How does an antibody grip a surface that mixes exposed backbone, clustered charges and small oily patches? This site, on methylmalonyl-CoA epimerase from Chloroflexota, offered a strand edge flanked by glutamates, with helices bearing leucines and arginines nearby. Burying such polar groups costs them their water, and a binder has to offer something in return.

The target sequence: MIKKISHIAIVVPELETSLKFWVETLGLPLSHVEHVPEQRVDVAFLPAGESDVELLQPIDDESGVARYLQKRGPGIHHICFEVEDIVETLDRLKAAGIPLIDEEPTIGTGGKKIAFIHPKGTGGVLVELYELTPEEPTRRLERLFAMQRRVSNEGRVYAAGVFGFLTGLRTGGNGHQHEEEEE

The starting antibody Fv: VH: EVQLVESGGGVVQPGGSLRLSCAASGFFFQAYGMHWVRQAPGKGLEWVSVILNDGSKKYYADSVKGRFSISRDDSKNSLYLQMNSLRTEDTALYYCAKMQYVKDYGTQEYYFALDVWGQGTTVTVSS VL: QSVLTQPPSASGTPGQRVTISCSGSSSNIGDNFVNWYQQLPGTAPKLLIYSNNRRRSGVPDRFSGSKSGTSASLAISGLQSEDEADYYCAADGDNYSVVFGGGTKLTVL

Predicted starting complex, target first:
């Protein structure tokens, strides 16, 4: 069962210009910006009620986000849904013959279980599924600091988990070049 | 194209005051914490102060606590350092620096670096 | 409060490999990530290495960083004359402060 939209990720060429629109003009709150070297991106987190808008700026030409920007220009990169049971959801999608990027969930930042549905199965939209778990990162002090930073820099846990997972755990390869495969 | 330009340095007597400014451009200033770092002539780098992106959390080195006050004005893309009760040991080149939060995916740990620095403004405290 | 100790100087000839050490304690280097800053003569510092071993965009491959226990190291292979600079290690301190090492003046002979 789908619980909610967790976030919408948007690829942008420059965070400065995009943040002026989303924060100053449109009025979304700004949590913070993170540099995520493993994913080769900078990420801005903009809470919008129970969901986040995430702005993704590639830091070089080598990531899937950079390829998306070059090939399609700025725009929505993916939509993430929180689900109650990711294994059950994936099994239902497999039984329906839906192409999956991830046939089994993997563990992302913050202990979340995540998986991606191939855009060929969704009519061209990269879809992320995640199941929130009670697992904590590595240490109790790190959890307390993350909660303190979350109050000040909301959205960190949700976005960082997704990107780290795409680049770090899916095979060590570049099988996450979604724009090229999703044409 | 990220730039930080410091100003407001000068020569003052001990006990005097100065206000340093740092004009930022090329990035969304409101999203980042900002630091002051100083370097006495012929010496190494010494951290002075930080203000976080929400402006409410400010921290100071023990050597300047109670005498210096950091502030920011996001509408003007500007960082400030009010320096009171200046001493000869405050003589230095003062840099502003942009704070970059970094998430290390491999360890899942959170830290920061000072990714962009200005060229500095000179403060001389002498009688 | 914590001190990061670097040698005050280092030297090498073009093409050599030089290392610059940074020694600390469990509470600074041991628990935190190490950044390295390069300061060319007469210029502002620049971030060179972050996260112990990650090169900032545009930094040549001949620069590398490492961390082991309470020590960190910056290595420069294939030394070039433009590498002559001061090098500072740094670690996060309490309350978002930065603890800098004393700096190492690298001379290219």
């Amino acid at each position: 069962m789908i619980k909610k939209i967790s976030h919408i990720a948007i690829v942008v060429p420059e965070l400065e210009t995009s943040l002026k629109f989303w924060v100053e003009t449109l009025g979304l709150p700004l949590s913070h910006v993170e540099h995520v070297p493993e994913q080769r991106v900078d990420v801005a987190f903009l809470p919008a009620g129970e969901s986040d808008v995430e702005l993704l700026q590639p830091i070089d030409d080598e990531s899937g986000v950079a390829r998306y920007l070059q090939k399609r220009g700025p725009g929505i990169h993916h939509i993430c849904f929180e689900v109650e049971d990711i294994v059950e959801t994936l099994d239902r999608l497999k039984a329906a013959g839906i192409p999956l990027i991830d046939e089994e969930p993997t563990i992302g930042t913050g202990g979340k279980k995540i998986a991606f549905i191939h855009p060929k199965g969704t009519g061209g939209v990269l879809v992320e599924l995640y199941e929130l778990t009670p697992e904590e990162p590595t240490r109790r002090l790190e959890r307390l600091f993350a909660m303190q930073r979350r109050v000040s820099n909301e959205g960190r846990v949700y976005a960082a988990g997704v990107f780290g997972f795409l680049t770090g755990l899916r095979t060590g390869g570049n099988g996450h070049q979604h724009e090229e495969e999703e044409e | 194209e990220v730039q930080l330009v410091e100003s407001g340095g000068g020569v003052v007597q001990p006990g005097g005051s100065l206000r340093l400014s740092c004009a930022a451009s090329g990035f969304f200033f409101q999203a980042y914490g900002m630091h002051w770092v100083r370097q006495a002539p012929g010496k190494g780098l010494e951290w002075v102060s930080v203000i976080l992106n929400d402006g409410s959390k400010k921290y100071y080195a023990d050597s300047v606590k109670g005498r210096f006050s950091i502030s920011r004005d996001d509408s003007k893309n500007s960082l400030y350092l009010q320096m009171n009760s200046l001493r000869t040991e405050d003589t230095a080149l003062y840099y502003c620096a942009k704070m970059q939060y970094v998430k290390d995916y491999g360890t899942q740990e959170y830290y920061f670096a000072l990714d962009v620095w200005g060229q500095g403004t000179t403060v001389t405290v002498s009688s | 409060q914590s001190v990061l100790t670097q040698p005050p100087s280092a030297s090498g000839t073009p093409g050599q490999r030089v290392t610059i050490s940074c020694s600390g304690s469990s509470s600074n280097i041991g628990d935190n990530f190490v950044n390295w800053y390069q300061q060319l003569p007469g210029t502002a510092p620049k971030l060179l290495i972050y996260s112990n071993n990650r090169r900032r965009s545009g930094v040549p491959d001949r620069f590398s960083g490492s961390k082991s226990g309470t020590s960190a190291s910056l290595a420069i292979s294939g030394l070039q004359s433009e590498d002559e600079a001061d090098y500072y290690c740094a670690a996060d301190g309490d309350n978002y402060s930065v603890v800098f090492g004393g700096g190492t003046k690298l001379t290219v002979l």

All structures and binding effects here were computed, and none was measured. Numbering runs sequentially along each chain. Binder residues carry the label VH or VL, and unlabelled residues belong to the target.

At the start, CDR-H3 lay along the strand, where VH Tyr101 and VH Lys103 formed backbone hydrogen bonds with His35. VH Phe28 rested on the helix around Leu19 and Val23, while VL Tyr50 and VL Arg54 covered Pro37.

## Candidate 1

VH G106N, in CDR-H3, came out ahead of the start in the prediction and was kept. The glycine had made no steady contact, and the asparagine only grazed Glu38. The pose shifted, so the benefit may have come from restricting the loop's shape.

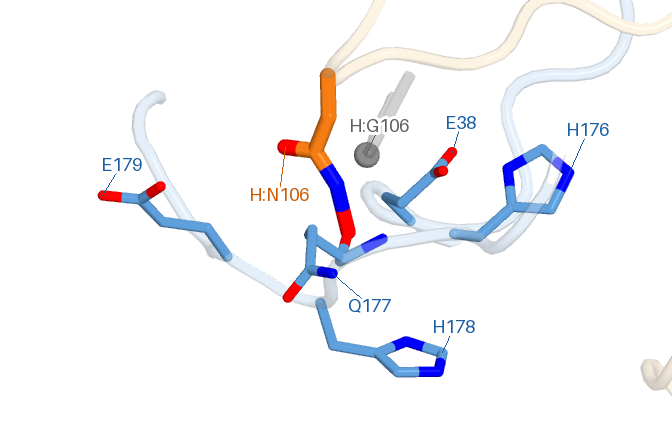
VH G106N near Glu38, with the old binder laid onto the new pose, the old side chain gray, the new orange and target residues blue. Dashes in these pictures mark polar contacts in a single prediction; only those that persist from model to model count as bonds in the text.

## Candidate 2

VH D104W with VL S51A and VL Y96I left the prediction level, so candidate 1 remained the best design so far. Tryptophan replaced a like-charge approach to Glu38 with packing, the isoleucine brushed Met147, and VL position 51 stayed out of contact. However, VH Tyr105 lost its packing on Gln39, as did VL Arg54 on Glu38, perhaps cancelling any benefit.

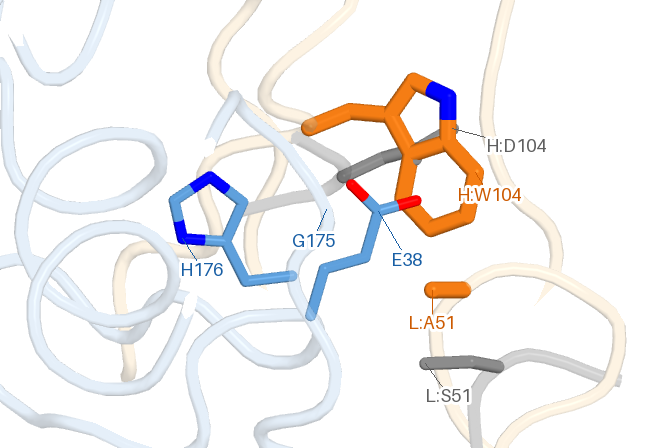
VH D104W and VL S51A, with Glu38, Gly175 and His176.

## Candidate 3

VH Y111R with VL F33N was computed to be unfavorable and was dropped. Neither aromatic residue had touched the target steadily, and the new complex could not be placed reliably, so contacts did not explain the loss.

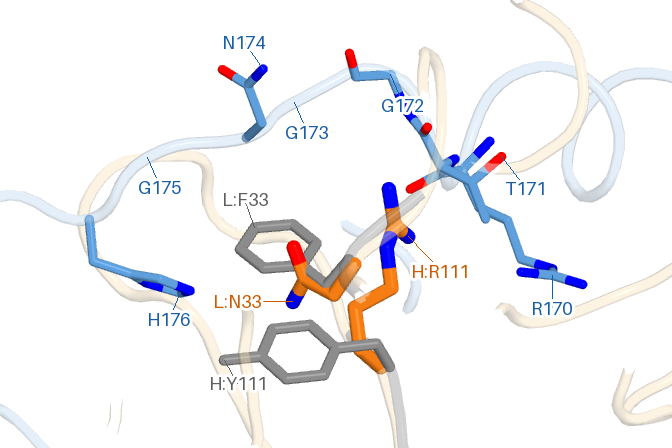
VH Y111R and VL F33N laid onto the earlier pose, near Arg170 through His176.

## Candidate 4

VH Y111R alone produced a large predicted loss against candidate 1 and was discarded. Again no reliable pose emerged. This mutation was enough to do harm, possibly because a positive charge there disturbed the loop or its approach to the target.

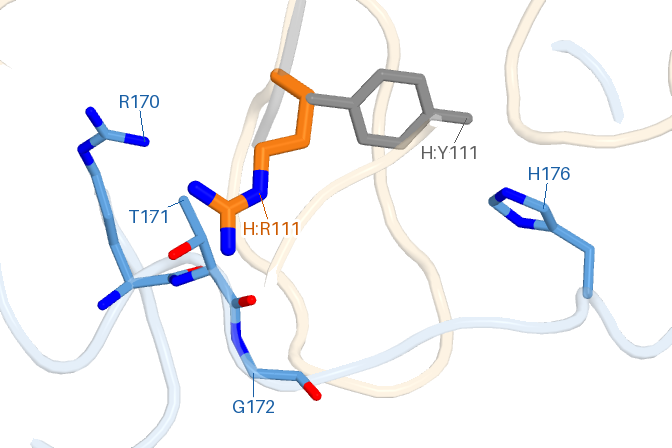
VH Y111R laid onto the earlier pose, near Arg170, Thr171 and His176.

## Candidate 5

VH Y105K and VH Y111R, with VL N32G and VL S51I, came out behind in the prediction, and none was kept. Only VH Tyr105 had made steady contacts, lying against Val36, Glu38, Gln39 and Thr109. With the new pose uncertain and the harmful arginine present, the lysine could not be judged separately.

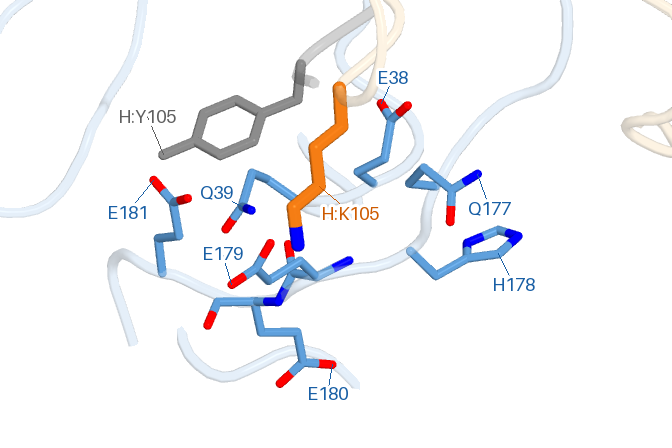
VH Y105K laid onto the earlier pose, near Glu38 and Gln39.

## Candidate 6

VH Y105F made no appreciable predicted difference, and candidate 1 stood. Phenylalanine preserved the packing on Val36, Glu38 and Gln39 and the backbone hydrogen bond to Glu38. Contact with Thr109 disappeared, while VH Tyr101 gained His32. The hydroxyl appeared dispensable.

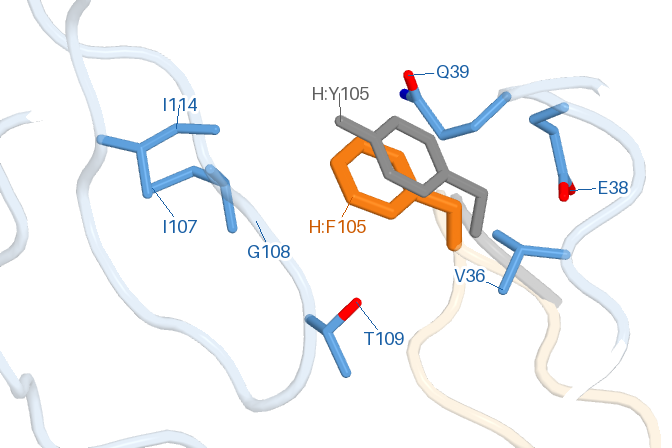
VH Y105F with Val36, Glu38, Gln39 and Thr109.

## Candidate 7

The combination of VH Y32H, V102R and Y105L was predicted to bind far more weakly and was set aside. VH Tyr32 had covered Val33, VH Val102 had sat against His35 and Pro37, and VH Tyr105 had lain across Val36 and its neighbors. Disturbing them together may have undermined the fit along the strand, but no dependable pose showed how.

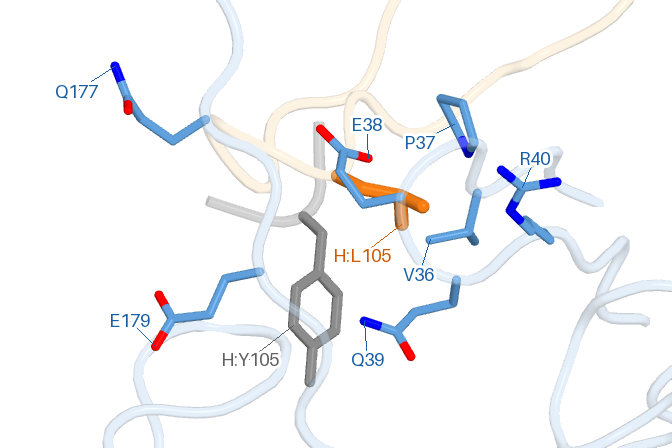
VH Y105L laid onto the earlier pose, near Val36 through Arg40.

## Candidate 8

VH K103R, VH Y105F and VL Y96W brought a predicted gain and gave the new best design so far. Arginine retained the lysine's salt bridge to Glu34 and backbone bond to His35, and also reached Val36 and the like-charged Arg140. Phenylalanine traded Thr109 for Glu180. Tryptophan settled on Leu144, where its predecessor had made no steady contact.

VH Tyr110 also gained Leu144 but lost its hydrogen bond to Glu34. Because VH Y105F alone had been neutral, added packing from the other mutations was the likelier explanation.

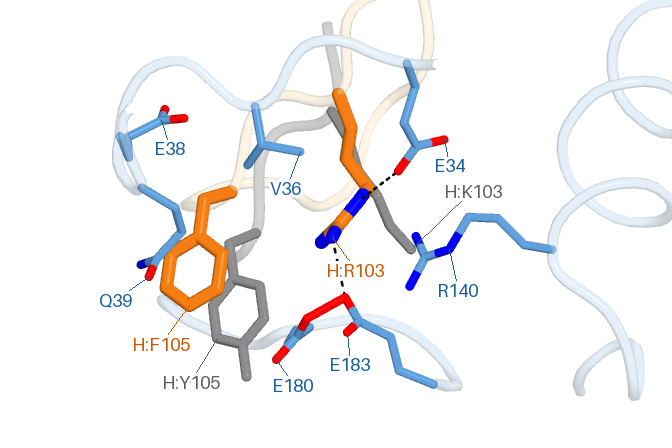
VH K103R and Y105F with Glu34, Val36, Glu38, Gln39 and Arg140.

## Candidate 9

VH Y101L with VL R56P was computed to be favorable, and both were carried forward. Leucine kept the backbone bond to His35 but gave up the tyrosine's packing on His32, Glu34 and Leu144. VL position 56 made no steady contact either way, and VH Tyr110 and VL Trp96 slipped off Leu144 as the pose moved. These lost contacts left the gain unexplained.

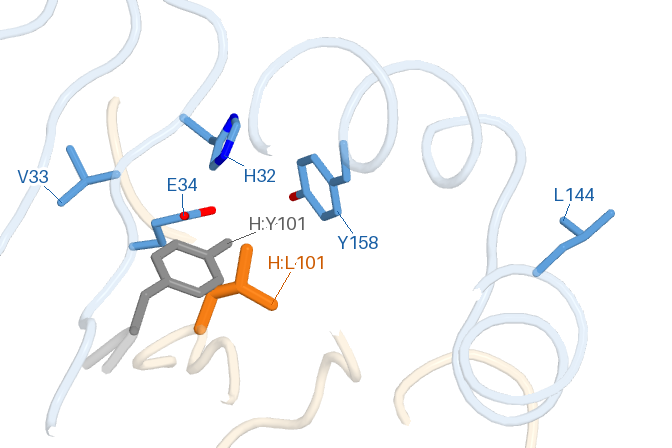
VH Y101L with His32, Val33, Glu34 and Leu144.

## Candidate 10

With VH Y110H and Y111S, the antibody was predicted to bind more tightly and became the best design so far. VH Tyr110 had leaned on Met147, whereas histidine hydrogen-bonded to Glu34 and made a backbone hydrogen bond to Arg140. The serine just reached Arg140.

In the shifted pose, VL Asp92 formed a salt bridge with Arg140, VL Trp96 regained Leu144 and VH Gln108 met Lys112, although VH Ala31 left Val33. Smaller side chains may have let the helix approach, but neither mutation was tested alone.

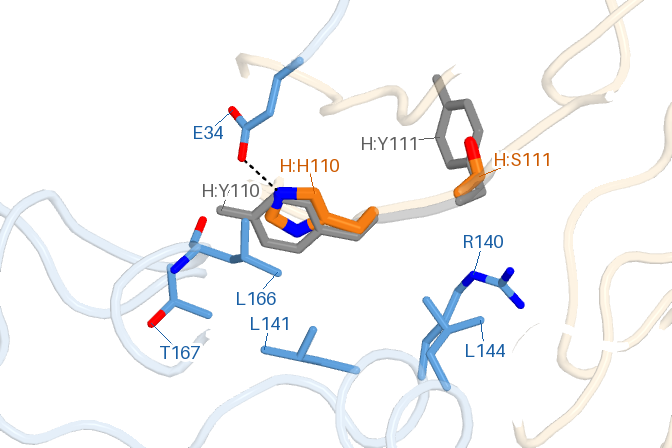
VH Y110H and Y111S near Glu34, Arg140 and Leu144, with the old binder laid onto the new pose.

## Candidate 11

VH Q100M with VH R103K roughly tied candidate 10 in the prediction and was not adopted. Methionine lay against His35 as glutamine had. Lysine kept the backbone bond to His35 but lacked the arginine's Val36 contact and Glu34 salt bridge, suggesting that neither was essential.

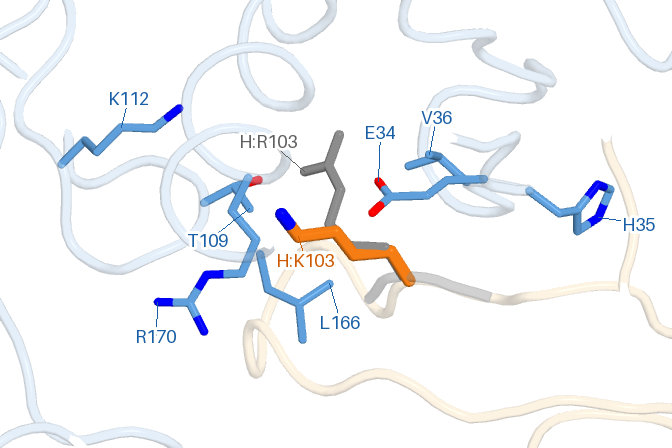
VH R103K with Glu34, His35, Val36 and Lys112.

## Candidate 12

A predicted loss followed VH L52I, VH R103F and VL D94Y, so candidate 10 stayed. VH position 52 remained out of contact. Phenylalanine held the His35 backbone bond but could not pair with the charge of Glu34, and the tyrosine abandoned the salt bridge from VL Asp94 to Arg143. VH His110 also lost its bond to Arg140. Removing both charge pairs plausibly contributed, though their shares were unresolved.

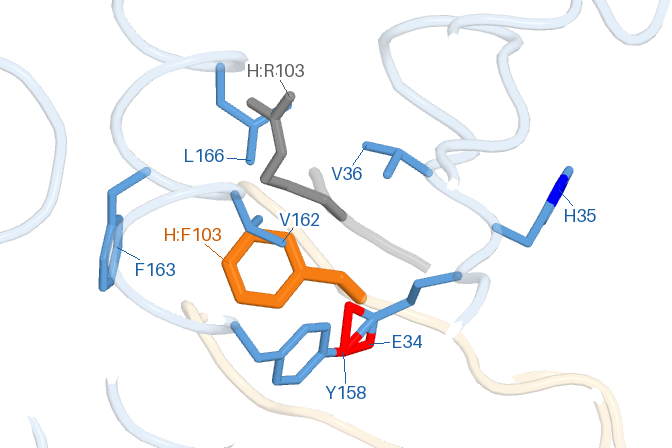
VH R103F with Glu34, His35, Val36 and Phe163.

## Candidate 13

VH S56K, Q100M and Q108G, together with VL R54Y, came out ahead in the prediction, and all were kept. VH position 56 still made no steady contact, methionine maintained the packing on His35, and glycine gave up Lys112 and merely skimmed Gly110. The tyrosine stayed on Pro37 but surrendered the arginine's salt bridge to Glu38.

Aromatic rings often suit proline, and glycine can ease a turn, but the contacts did not single out a cause.

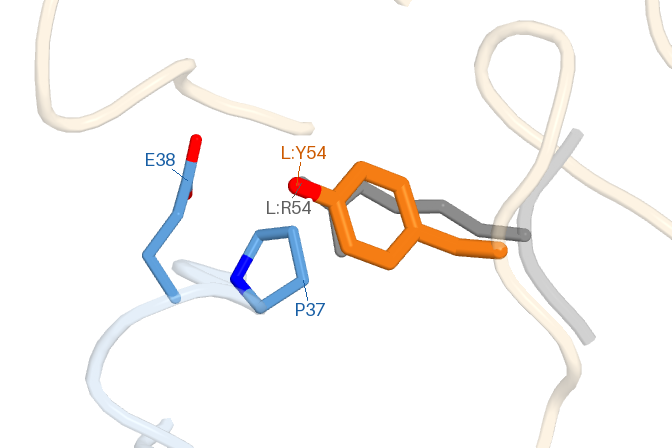
VL R54Y with Pro37 and Glu38.

## Candidate 14

VH F105T with VL G93S was computed to be about neutral, leaving candidate 13 in place. Threonine only brushed the surface the ring had covered, and the backbone bond to Glu38 vanished. Serine exchanged a faint contact with Leu144 for one with Arg140. The shifted pose lost other contacts, including VH Phe112 on Leu144, but new ones, such as a salt bridge from VL Asp94 to Arg140, may have compensated.

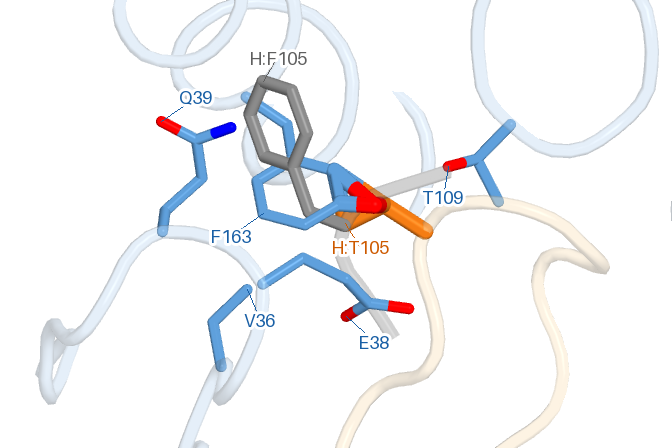
VH F105T with Val36, Glu38, Gln39 and Thr109.

## Candidate 15

VH K57N with VH M100E fell behind in the prediction and was dropped. Asparagine lost the lysine's packing on Phe145. Glutamate gained a hydrogen bond to His35 but brought its charge close to Asp42, while VL Asn95 and VL Trp96 lost hydrogen bonds to the backbone of Arg143 and Leu144, respectively. Repulsion, a looser hold on the helix, or both could have been responsible.

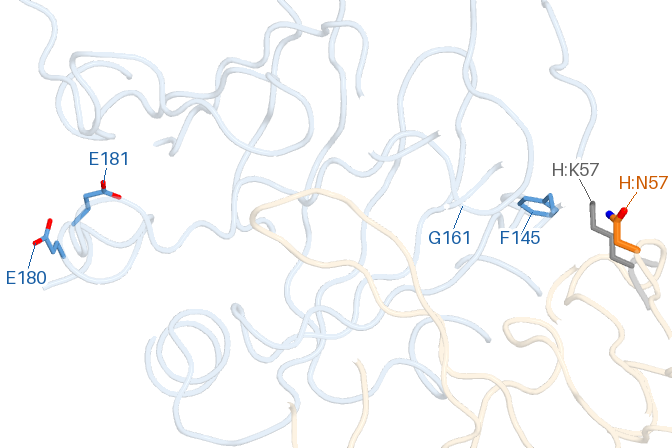
VH K57N with Phe145 and Gly161.

## What the predictions favored

Candidate 13 was the best overall, with a large predicted gain over the start. It carried VH S56K, Q100M, Y101L, K103R, Y105F, G106N, Q108G, Y110H and Y111S, plus VL R54Y, R56P and Y96W.

Its sequence: VH: EVQLVESGGGVVQPGGSLRLSCAASGFFFQAYGMHWVRQAPGKGLEWVSVILNDGKKKYYADSVKGRFSISRDDSKNSLYLQMNSLRTEDTALYYCAKMMLVRDFNTGEHSFALDVWGQGTTVTVSS VL: QSVLTQPPSASGTPGQRVTISCSGSSSNIGDNFVNWYQQLPGTAPKLLIYSNNYRPSGVPDRFSGSKSGTSASLAISGLQSEDEADYYCAADGDNWSVVFGGGTKLTVL

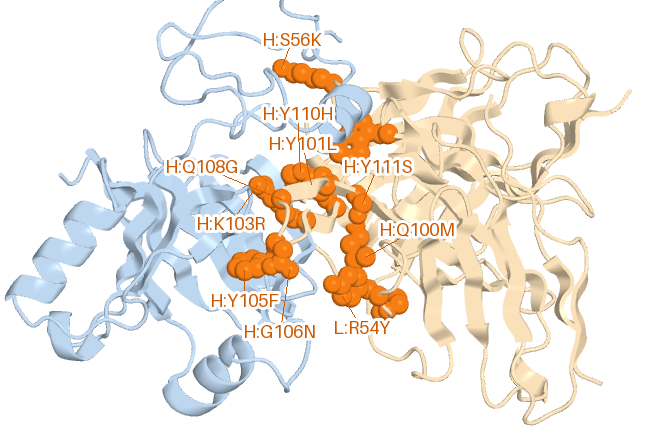
The final complex, with the target pale blue, the binder pale orange and side chains that differ from the start as orange spheres.

The predictions favored a CDR-H3 that paired its backbone with His35 through VH positions 101 and 103. Around it sat hydrophobic or aromatic side chains: VH Phe28 on the Leu19 helix, VH Tyr32 on Val33, and VH Val102, VL Tyr50 and VL Tyr54 on Pro37. VH position 105 accepted tyrosine or phenylalanine, and even threonine alongside another mutation.

They also favored matching charges locally, with VH Arg103 and the hydrogen-bonding VH His110 facing Glu34, and VL Asp92 and VL Asp94 facing Arg140 and Arg143. VL Trp96 and VH Phe112 covered Leu144, and the long side chain of VH Lys57 reached Phe145.

The clearest thing to avoid was arginine at VH position 111, where a small serine was accommodated. Less certainly, since these mutations came in groups, the predictions disfavored an acid near Asp42, replacing several strand-packing residues at once, and stripping the charged partners from Glu34 and Arg143 together.